Researcher: The target is dienelactone hydrolase from Actinomycetota, possibly a single domain of it.

Target sequence: MASSILPACVSREFSCWATRKTSPVTVWLRALARQMHGECGGPGVGAVGMCFTGGFALAMMVDDVLLAPVLSQPSLPFALSKRHKRDLGISDEDLAQVKARCAAEPELRLLGLRFSNDRLSPPERFQHLKEELGDSFVAVEIDSSPGNEWGNRKAAHSVLTEDLKDEPGHPTKDALDQVLALFREKLLTN

Starting minibinder: MIRIRIRRIRNPKTGSYLVEVTFSDDDDDEEEEEAVNAFADKIEKELIEEENNKGAVIVISFFLRR

Computed backbone of the complex, before any changes:
Amino acid sequence: MASSILPACVSREFSCWATRKTSPVTVWLRALARQMHGECGGPGVGAVGMCFTGGFALAMMVDDVLLAPVLSQPSLPFALSKRHKRDLGISDEDLAQVKARCAAEPELRLLGLRFSNDRLSPPERFQHLKEELGDSFVAVEIDSSPGNEWGNRKAAHSVLTEDLKDEPGHPTKDALDQVLALFREKLLTN
Amino acid sequence: MIRIRIRRIRNPKTGSYLVEVTFSDDDDDEEEEEAVNAFADKIEKELIEEENNKGAVIVISFFLRR
């Protein structure tokens, strides 16, 4: 239930996602990314969002300073209906810009991470991302079905944090390594 | 009420940044941050401390208290 204390700006975020309007929080995050890029002077920035913030990096891709976007278990909008399960949490205008960027930059990749049994991060959302972004979207889905061979709990959710098994050969470790590899590819010079 | 906390970790040799943006609904989120801090530590060691990295990494988290 998302009826616990949510401040006015988070409530506005839910309203924006429900109506597919540009989110003030993502506008602010884009400004932060531009500021940090200007202070660093390097090639650009990487960004990873998780759970409730999992979808923010998608909207941040509107700006070309974001070179390495990662969506980890994107959980908003809440998966309360068939439509919400597919909803990407991004305005039509911003999505069009992201798609145009992906078409213009064939080496650009958006990395998505989710556990297969995670009801908070529905598979339909990743399916929709693949439909819109094609080869630019790289989905990493980790088996969390009951009885899975990896020991992932049924309610596994937080791929890079609480549910990470930092063990060689574990698929959560492999997912972490893919995130780090993407960041290294895009942010390290030479 | 959702609070926004920003923490910036700069490598003074390269100028690269790790930026942690945390959204939370109360003051006592430090105990729940342990796993995010571990992930941020990996980013710092693998990327921010690298001599040829002049980029920034932004880690965006949300903690909702029980």
């Amino acid at each position: 239930m998302a009826s616990s204390i949510l401040p006015a700006c988070v409530s506005r975020e839910f309203s924006c996602w429900a109506t597919r309007k540009t989110s003030p929080v993502t506008v602010w995050l884009r400004a932060l990314a531009r500021q940090m890029h200007g202070e660093c002077g390097g090639p650009g920035v990487g960004a990873v969002g998780m759970c409730f913030t999992g979808g923010f990096a998608l909207a941040m891709m509107v700006d070309d300073v974001l070179l390495a976007p990662v969506l980890s278990q994107p959980s908003l909008p809440f998966a309360l209906s068939k439509r919400h399960k597919r909803d990407l949490g991004i305005s039509d205008e911003d999505l069009a810009q992201v798609k145009a960027r992906c078409a213009a930059e064939p080496e650009l990749r958006l990395l998505g991470l989710r556990f297969s049994n995670d009801r908070l991060s529905p598979p339909e959302r990743f399916q929709h991302l693949k439909e819109e972004l094609g080869d630019s979207f790289v989905a990493v889905e980790i088996d969390s079905s009951p009885g899975n061979e990896w020991g992932n709990r049924k309610a596994a959710h937080s791929v890079l944090t609480e549910d990470l098994k930092d063990e060689p050969g574990h698929p959560t470790k492999d997912a972490l390594d893919q995130v780090l590899a993407l960041f290294r590819e895009k942010l390290l010079t030479n | 009420m959702i609070r926004i906390r920003i923490r910036r970790i700069r490598n003074p040799k390269t100028g690269s940044y790790l930026v942690e943006v945390t959204f939370s609904d109360d003051d006592d989120d430090e105990e729940e941050e342990e796993a995010v801090n571990a992930f941020a530590d990996k980013i710092e060691k693998e990327l921010i401390e690298e001599e040829n990295n002049k980029g920034a990494v932004i880690v965006i988290s949300f903690f909702l208290r029980r």

Modeller: All structures and binding effects here are computed predictions, not laboratory measurements.

Researcher: The first candidate makes I2→S and S61→N in the binder. Loop residue I2 rests on target V10, and strand residue S61 grazes target T53. Does the predicted hold change?

Modeller: Yes, it loosens. N61 only brushes the target and S2 finds no steady partner, so a lost hydrophobic contact may be responsible.

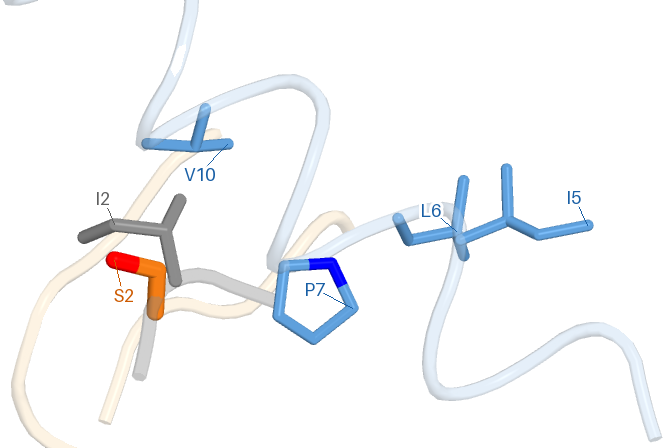
I2→S near target P7 and V10, with the old side chain gray, the new orange and the target blue. The close-ups each come from a single predicted structure, whose polar contacts are dashed; a bond that most other predictions lack is treated as absent in the text.

Researcher: Categorise I43→L, E50→W and F62→L. I43 touches target F183, E50 forms a salt bridge with target R184, and F62 lies against target F52 and T53.

Modeller: Affinity-reducing, as modelled. L43 keeps its partner, L62 meets target F14 and F52, and W50 spreads over target L180, F183, R184 and L188. That packing may not repay the lost salt bridge.

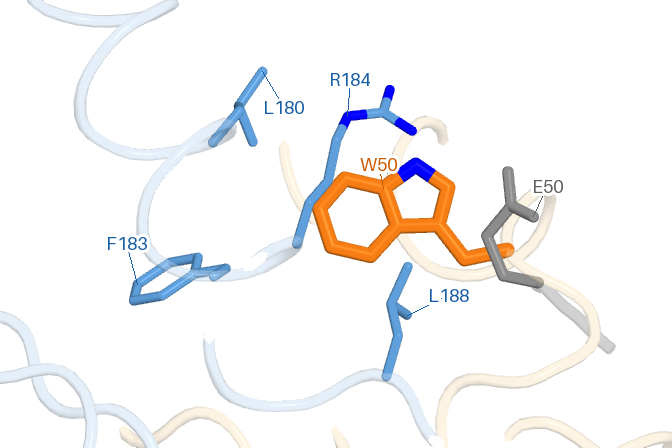
E50→W beside target L180, F183, R184 and L188.

Researcher: True or false: I2→V with A35→R weakens predicted binding. I2 touches target V10, and helix residue A35 sits against target T161 and E162.

Modeller: True. R35 gains a salt bridge to target E162 but leaves T161. V2, like serine earlier, loses steady contact, suggesting this position needs isoleucine's reach.

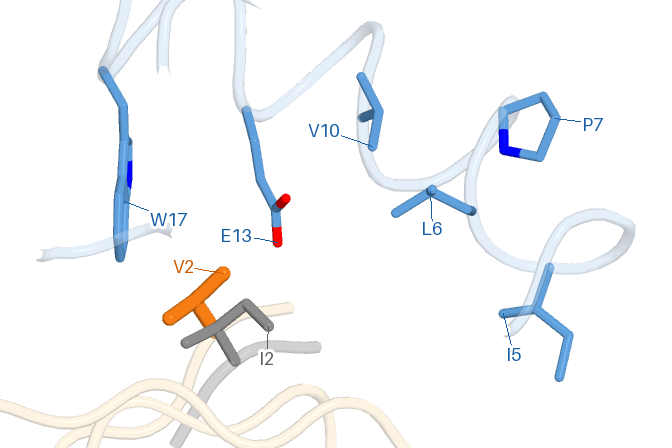
I2→V near target V10, E13 and W17.

Researcher: Is V36→E, F39→H and L64→E worse than the reference, our best so far? V36 skims target T161, F39 nestles among target V48, M50, L160 and L176, and L64 touches target F52.

Modeller: Yes, far worse in prediction, and the binder repositions. H39 touches only target T161, E64 meets target C9, and E36 has no steady partner. Polar replacements probably suit these largely greasy surfaces poorly.

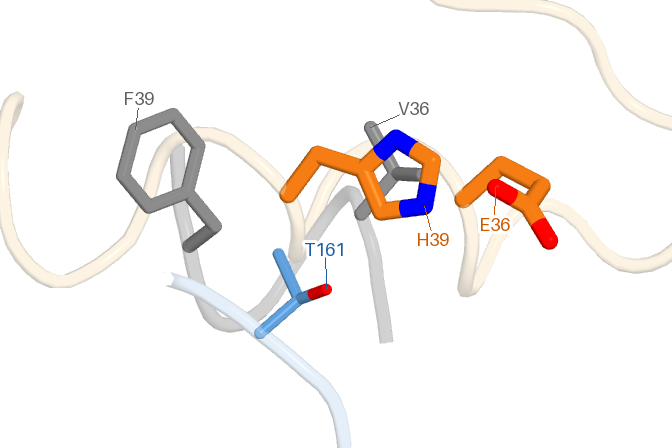
F39→H and V36→E near target T161, with the old binder overlaid on the new pose.

Researcher: Which way does affinity move with N52→P, V57→Q and I60→T? N52 hydrogen-bonds to target T189 and V57 touches target F183. I60 contacts target L29 and T53, its backbone pairing with target V48 and M50.

Modeller: Steeply downward, by prediction. The pose changes, P52 disengages, Q57 makes only glancing contacts, and T60 bonds to target G46 instead. Disturbed strand pairing and lost hydrophobic packing are plausible causes.

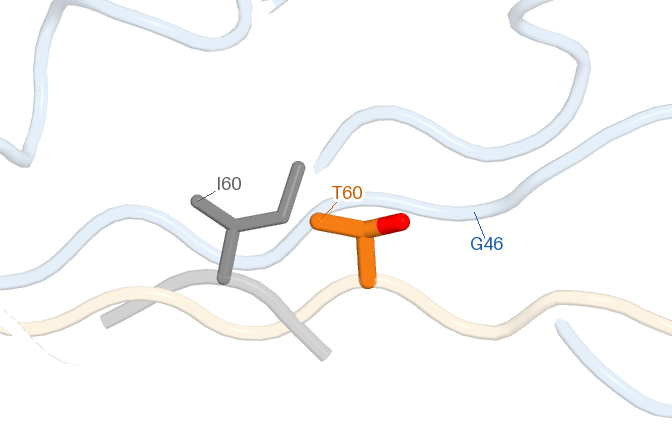
I60→T near target G46, with the old binder overlaid on the new pose.

Researcher: Does swapping in S16→I and E32→R change the hold? S16 brushes target C40, and E32 brushes target E162.

Modeller: Yes, the predicted hold is much weaker. I16 has no steady partner, while R32 forms a salt bridge with target E162. Binder N52 loses its bonds to target T189, but the contacts hardly explain so large a drop.

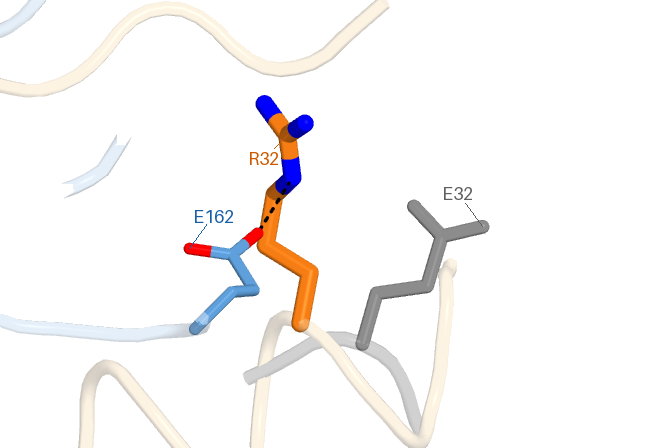
E32→R beside target E162.

Researcher: Categorise Y17→K with N52→G. Strand residue Y17 covers target M36, E39 and C40, hydrogen-bonding to that glutamate, and N52 bonds to target T189.

Modeller: Affinity-neutral in the prediction, so the reference stays. K17 retains only target C40, and G52 just skims target L188. The lost hydrogen bonds appear dispensable.

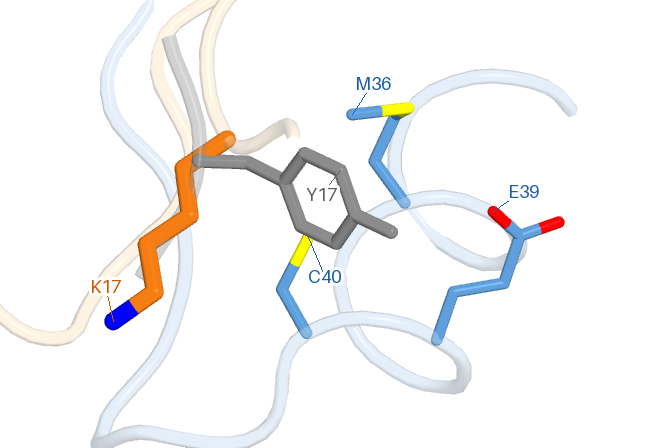
Y17→K beside target M36, E39 and C40.

Researcher: True or false: G55→K with I60→L weakens binding. Loop residue G55 lightly touches target C40, P43, G44 and L187, while I60 contacts target L29 and T53 and pairs with the target's strand.

Modeller: False, predicted binding strengthens, and this becomes the reference. K55 leans on target C40. In the altered pose, L60 touches target V48, previously binder V59's partner. The strand seems to slide by one residue, perhaps fitting better, though neither mutation can be credited alone.

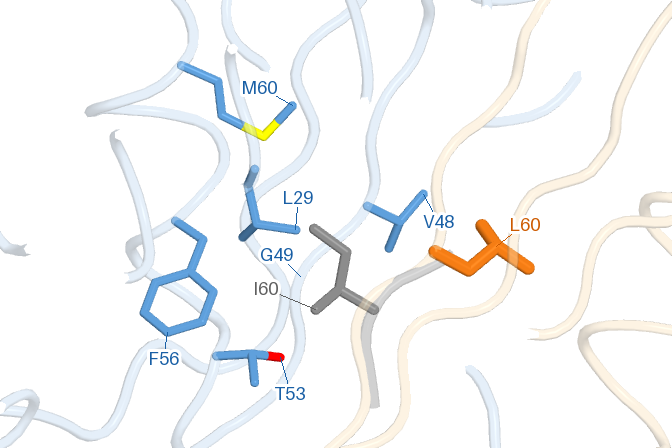
I60→L among target L29, V48, T53 and F56.

Researcher: Is I6→V with F62→Y worse than that reference? I6 rests on target W28, and F62 now rests on target M50.

Modeller: Yes, it is predicted to be worse. V6 keeps its partner, but the binder moves and Y62 lies against target V10, F14 and F52. Lost packing on target L29 and M50 may contribute.

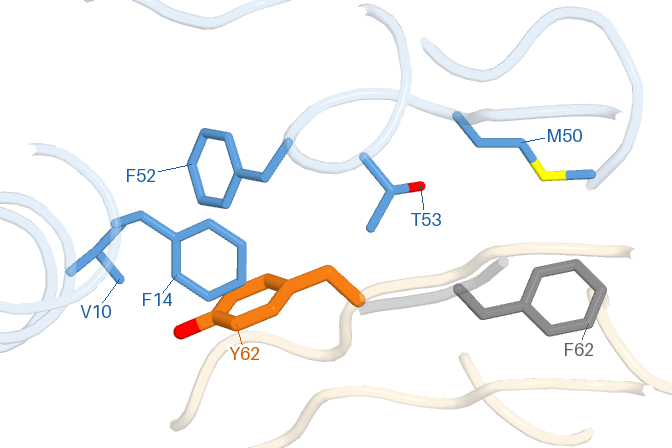
F62→Y near target V10, F14, M50 and F52.

Researcher: Where does affinity go with I6→T, F39→W and K42→L? I6 touches target W28, F39 fills the patch around target M50 and L160, and K42 forms a salt bridge with target D166.

Modeller: Sharply downward, as computed. T6 scarcely reaches the tryptophan, W39 keeps most partners, and L42 touches target L176 but cannot form the bridge. Lost charge pairing, thinner packing or the bulkier ring could each matter.

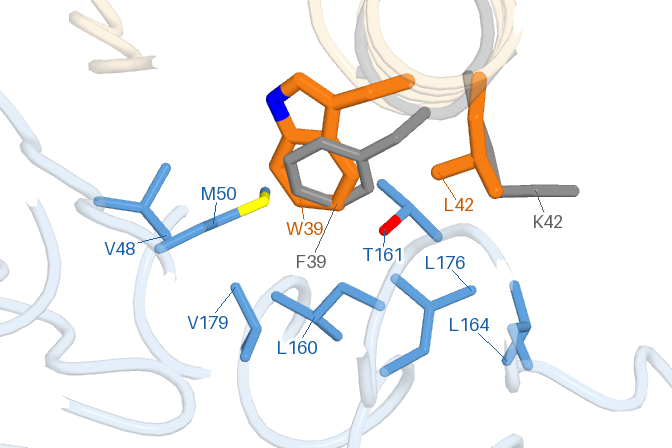
F39→W and K42→L near target V48, M50, L160 and L176.

Researcher: Do I6→V, K42→R and E44→Y change the hold? I6 touches target W28, K42 pairs with target D166, and helix residue E44 has no steady partner.

Modeller: Yes, the modelled hold improves, and all three carry forward into a new reference. V6 keeps its contact, Y44 makes no steady one, and R42 preserves the bridge despite nearing positive target K173. Arginine's broad charged tip may help, but the contacts don't establish why.

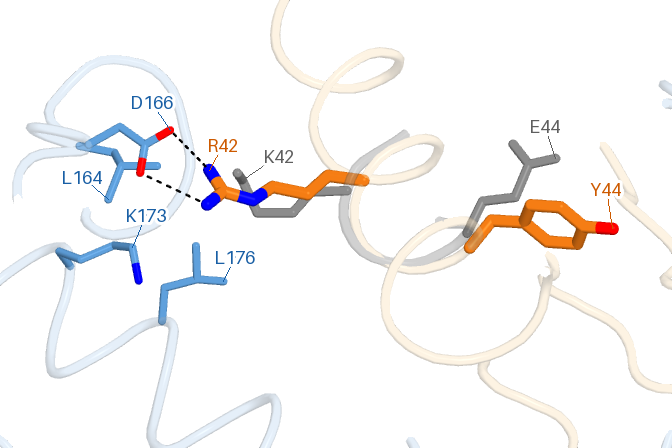
K42→R and E44→Y, with target L164, D166, K173 and L176.

Researcher: Categorise K54→L with I58→Q. K54 touches target L188 and hydrogen-bonds to target N190, while I58 sits against target F183 and L187.

Modeller: Strongly affinity-reducing, in prediction. The binder resettles, L54 disengages, and Q58 moves to target M36, C40 and V45. Glutamine probably suits the original hydrophobic site poorly, and the lost hydrogen bond may add to that.

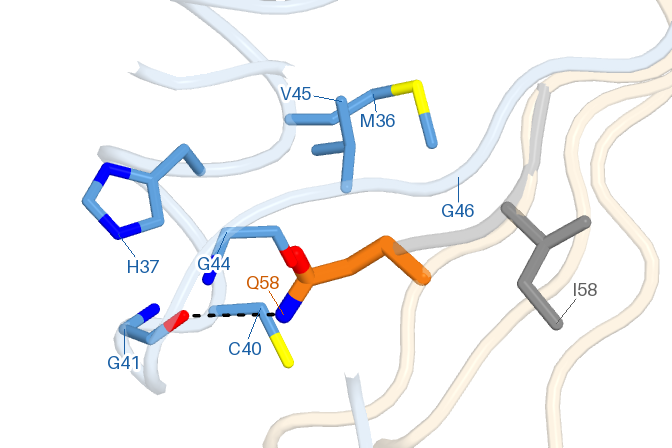
I58→Q beside target M36, C40 and V45.

Researcher: True or false: R7→K, N53→E and S61→P weaken binding. R7 and N53 lack steady partners, while S61 now makes backbone hydrogen bonds with target V48 and T53.

Modeller: True, predicted binding is much weaker. K7 reaches target S3, E53 skims the target's tail, and P61 loses those bonds. Proline lacks a backbone NH, so it probably interrupts strand pairing.

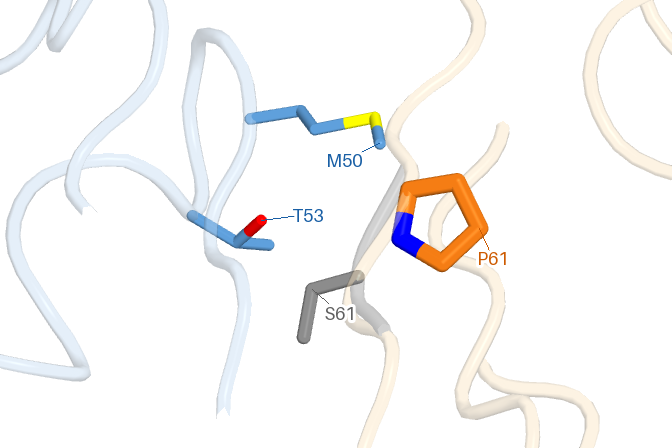
S61→P near target M50 and T53, with the old binder overlaid on the new pose.

Researcher: Is S16→K with A56→S worse than the reference? S16 brushes target C40, and A56 sits against target L187.

Modeller: Yes, worse as modelled. Both new residues make only faint contacts, around target C40 and L188. Serine's hydroxyl may suit the leucine less than alanine's methyl does.

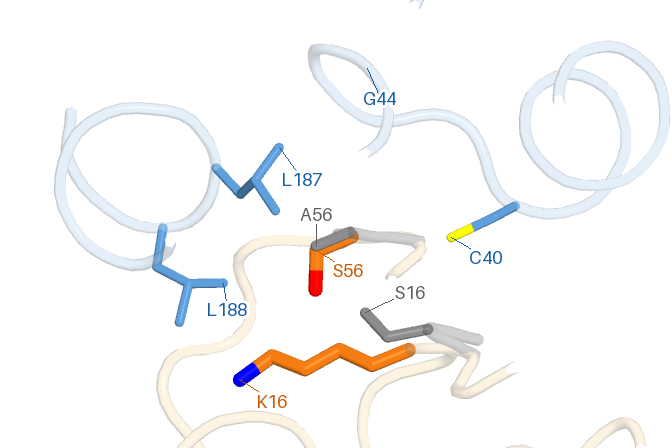
A56→S and S16→K near target C40, L187 and L188.

Researcher: Which way does affinity move with L47→I, A56→V and F62→Y? L47 covers target L180, F183, R184 and L188, A56 touches target L187, and F62 touches target M50.

Modeller: Predicted affinity stays about level, and the reference stands. In a rearranged pose, I47 keeps most partners and Y62 meets target F14 and F52. V56 contacts target M36, C40 and V45 and bonds to G46, perhaps offsetting losses elsewhere.

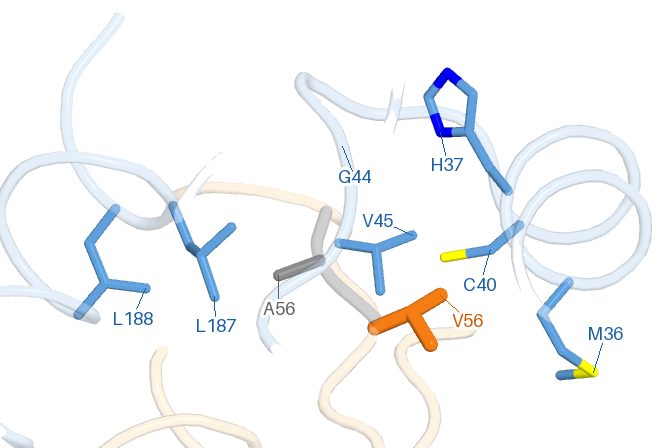
A56→V near target M36, C40, V45 and L187.

Researcher: Do I4→V, F62→Y and F63→I change the hold? I4 rests on target W28, F62 on target M50, and F63 on target F14 and F52.

Modeller: Yes, the predicted hold drops greatly. The pose changes, V4 only grazes the tryptophan, and I63 disengages while Y62 takes its aromatic partners. Since tyrosine also appears in a neutral candidate, the two smaller side chains are plausible contributors.

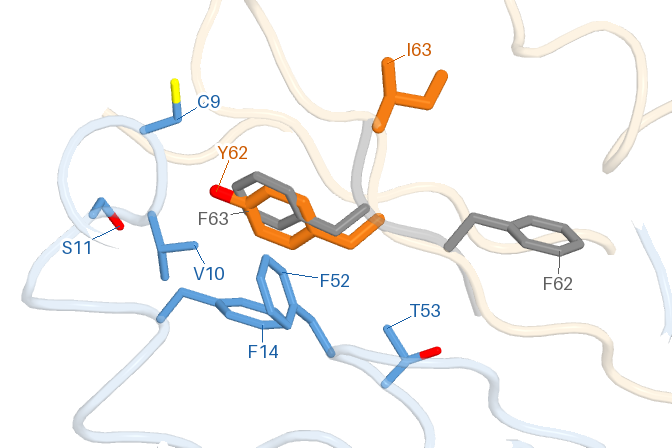
F62→Y and F63→I near target F14 and F52, with the old binder overlaid on the new pose.

Researcher: Which design is best overall?

Modeller: The one carrying I6→V, K42→R, E44→Y, G55→K and I60→L. It is predicted to bind far better than the start, with a confidently modelled interface.

Final sequence: MIRIRVRRIRNPKTGSYLVEVTFSDDDDDEEEEEAVNAFADRIYKELIEEENNKKAVIVLSFFLRR

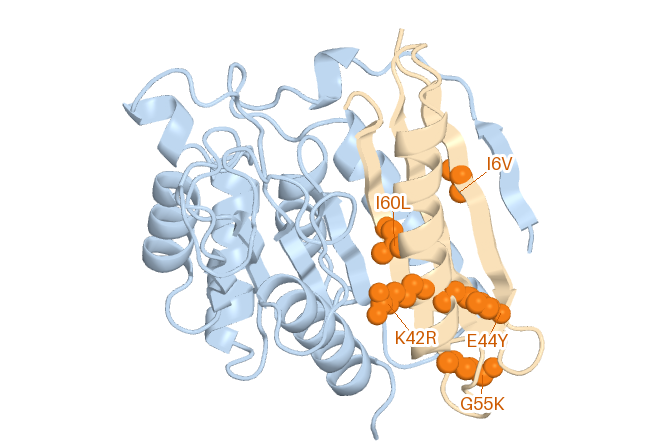
The final complex, with the target pale blue, the binder pale orange and changed side chains as orange spheres.

Researcher: What does this target want from a binder?

Modeller: The predictions favor a strand pairing with target G46 and V48 through binder positions 57, 59 and 61, flanked by hydrophobic side chains. These include I58 against target F183 and L187, and F63 against target F14 and F52. Binder positions 4 and 6 suit aliphatic residues against target W28, and position 2 suits isoleucine against target V10.

On the binder's helix, they favor phenylalanine at 39 against target M50 and L160, a positive residue at 42 for target D166, and an aliphatic one at 47 near target F183.

They disfavor proline in the pairing strand and polar replacements at hydrophobic contacts, and neither candidate adding a salt bridge to target E162 improves. Because the mutations come in groups, these single-position preferences remain inferences.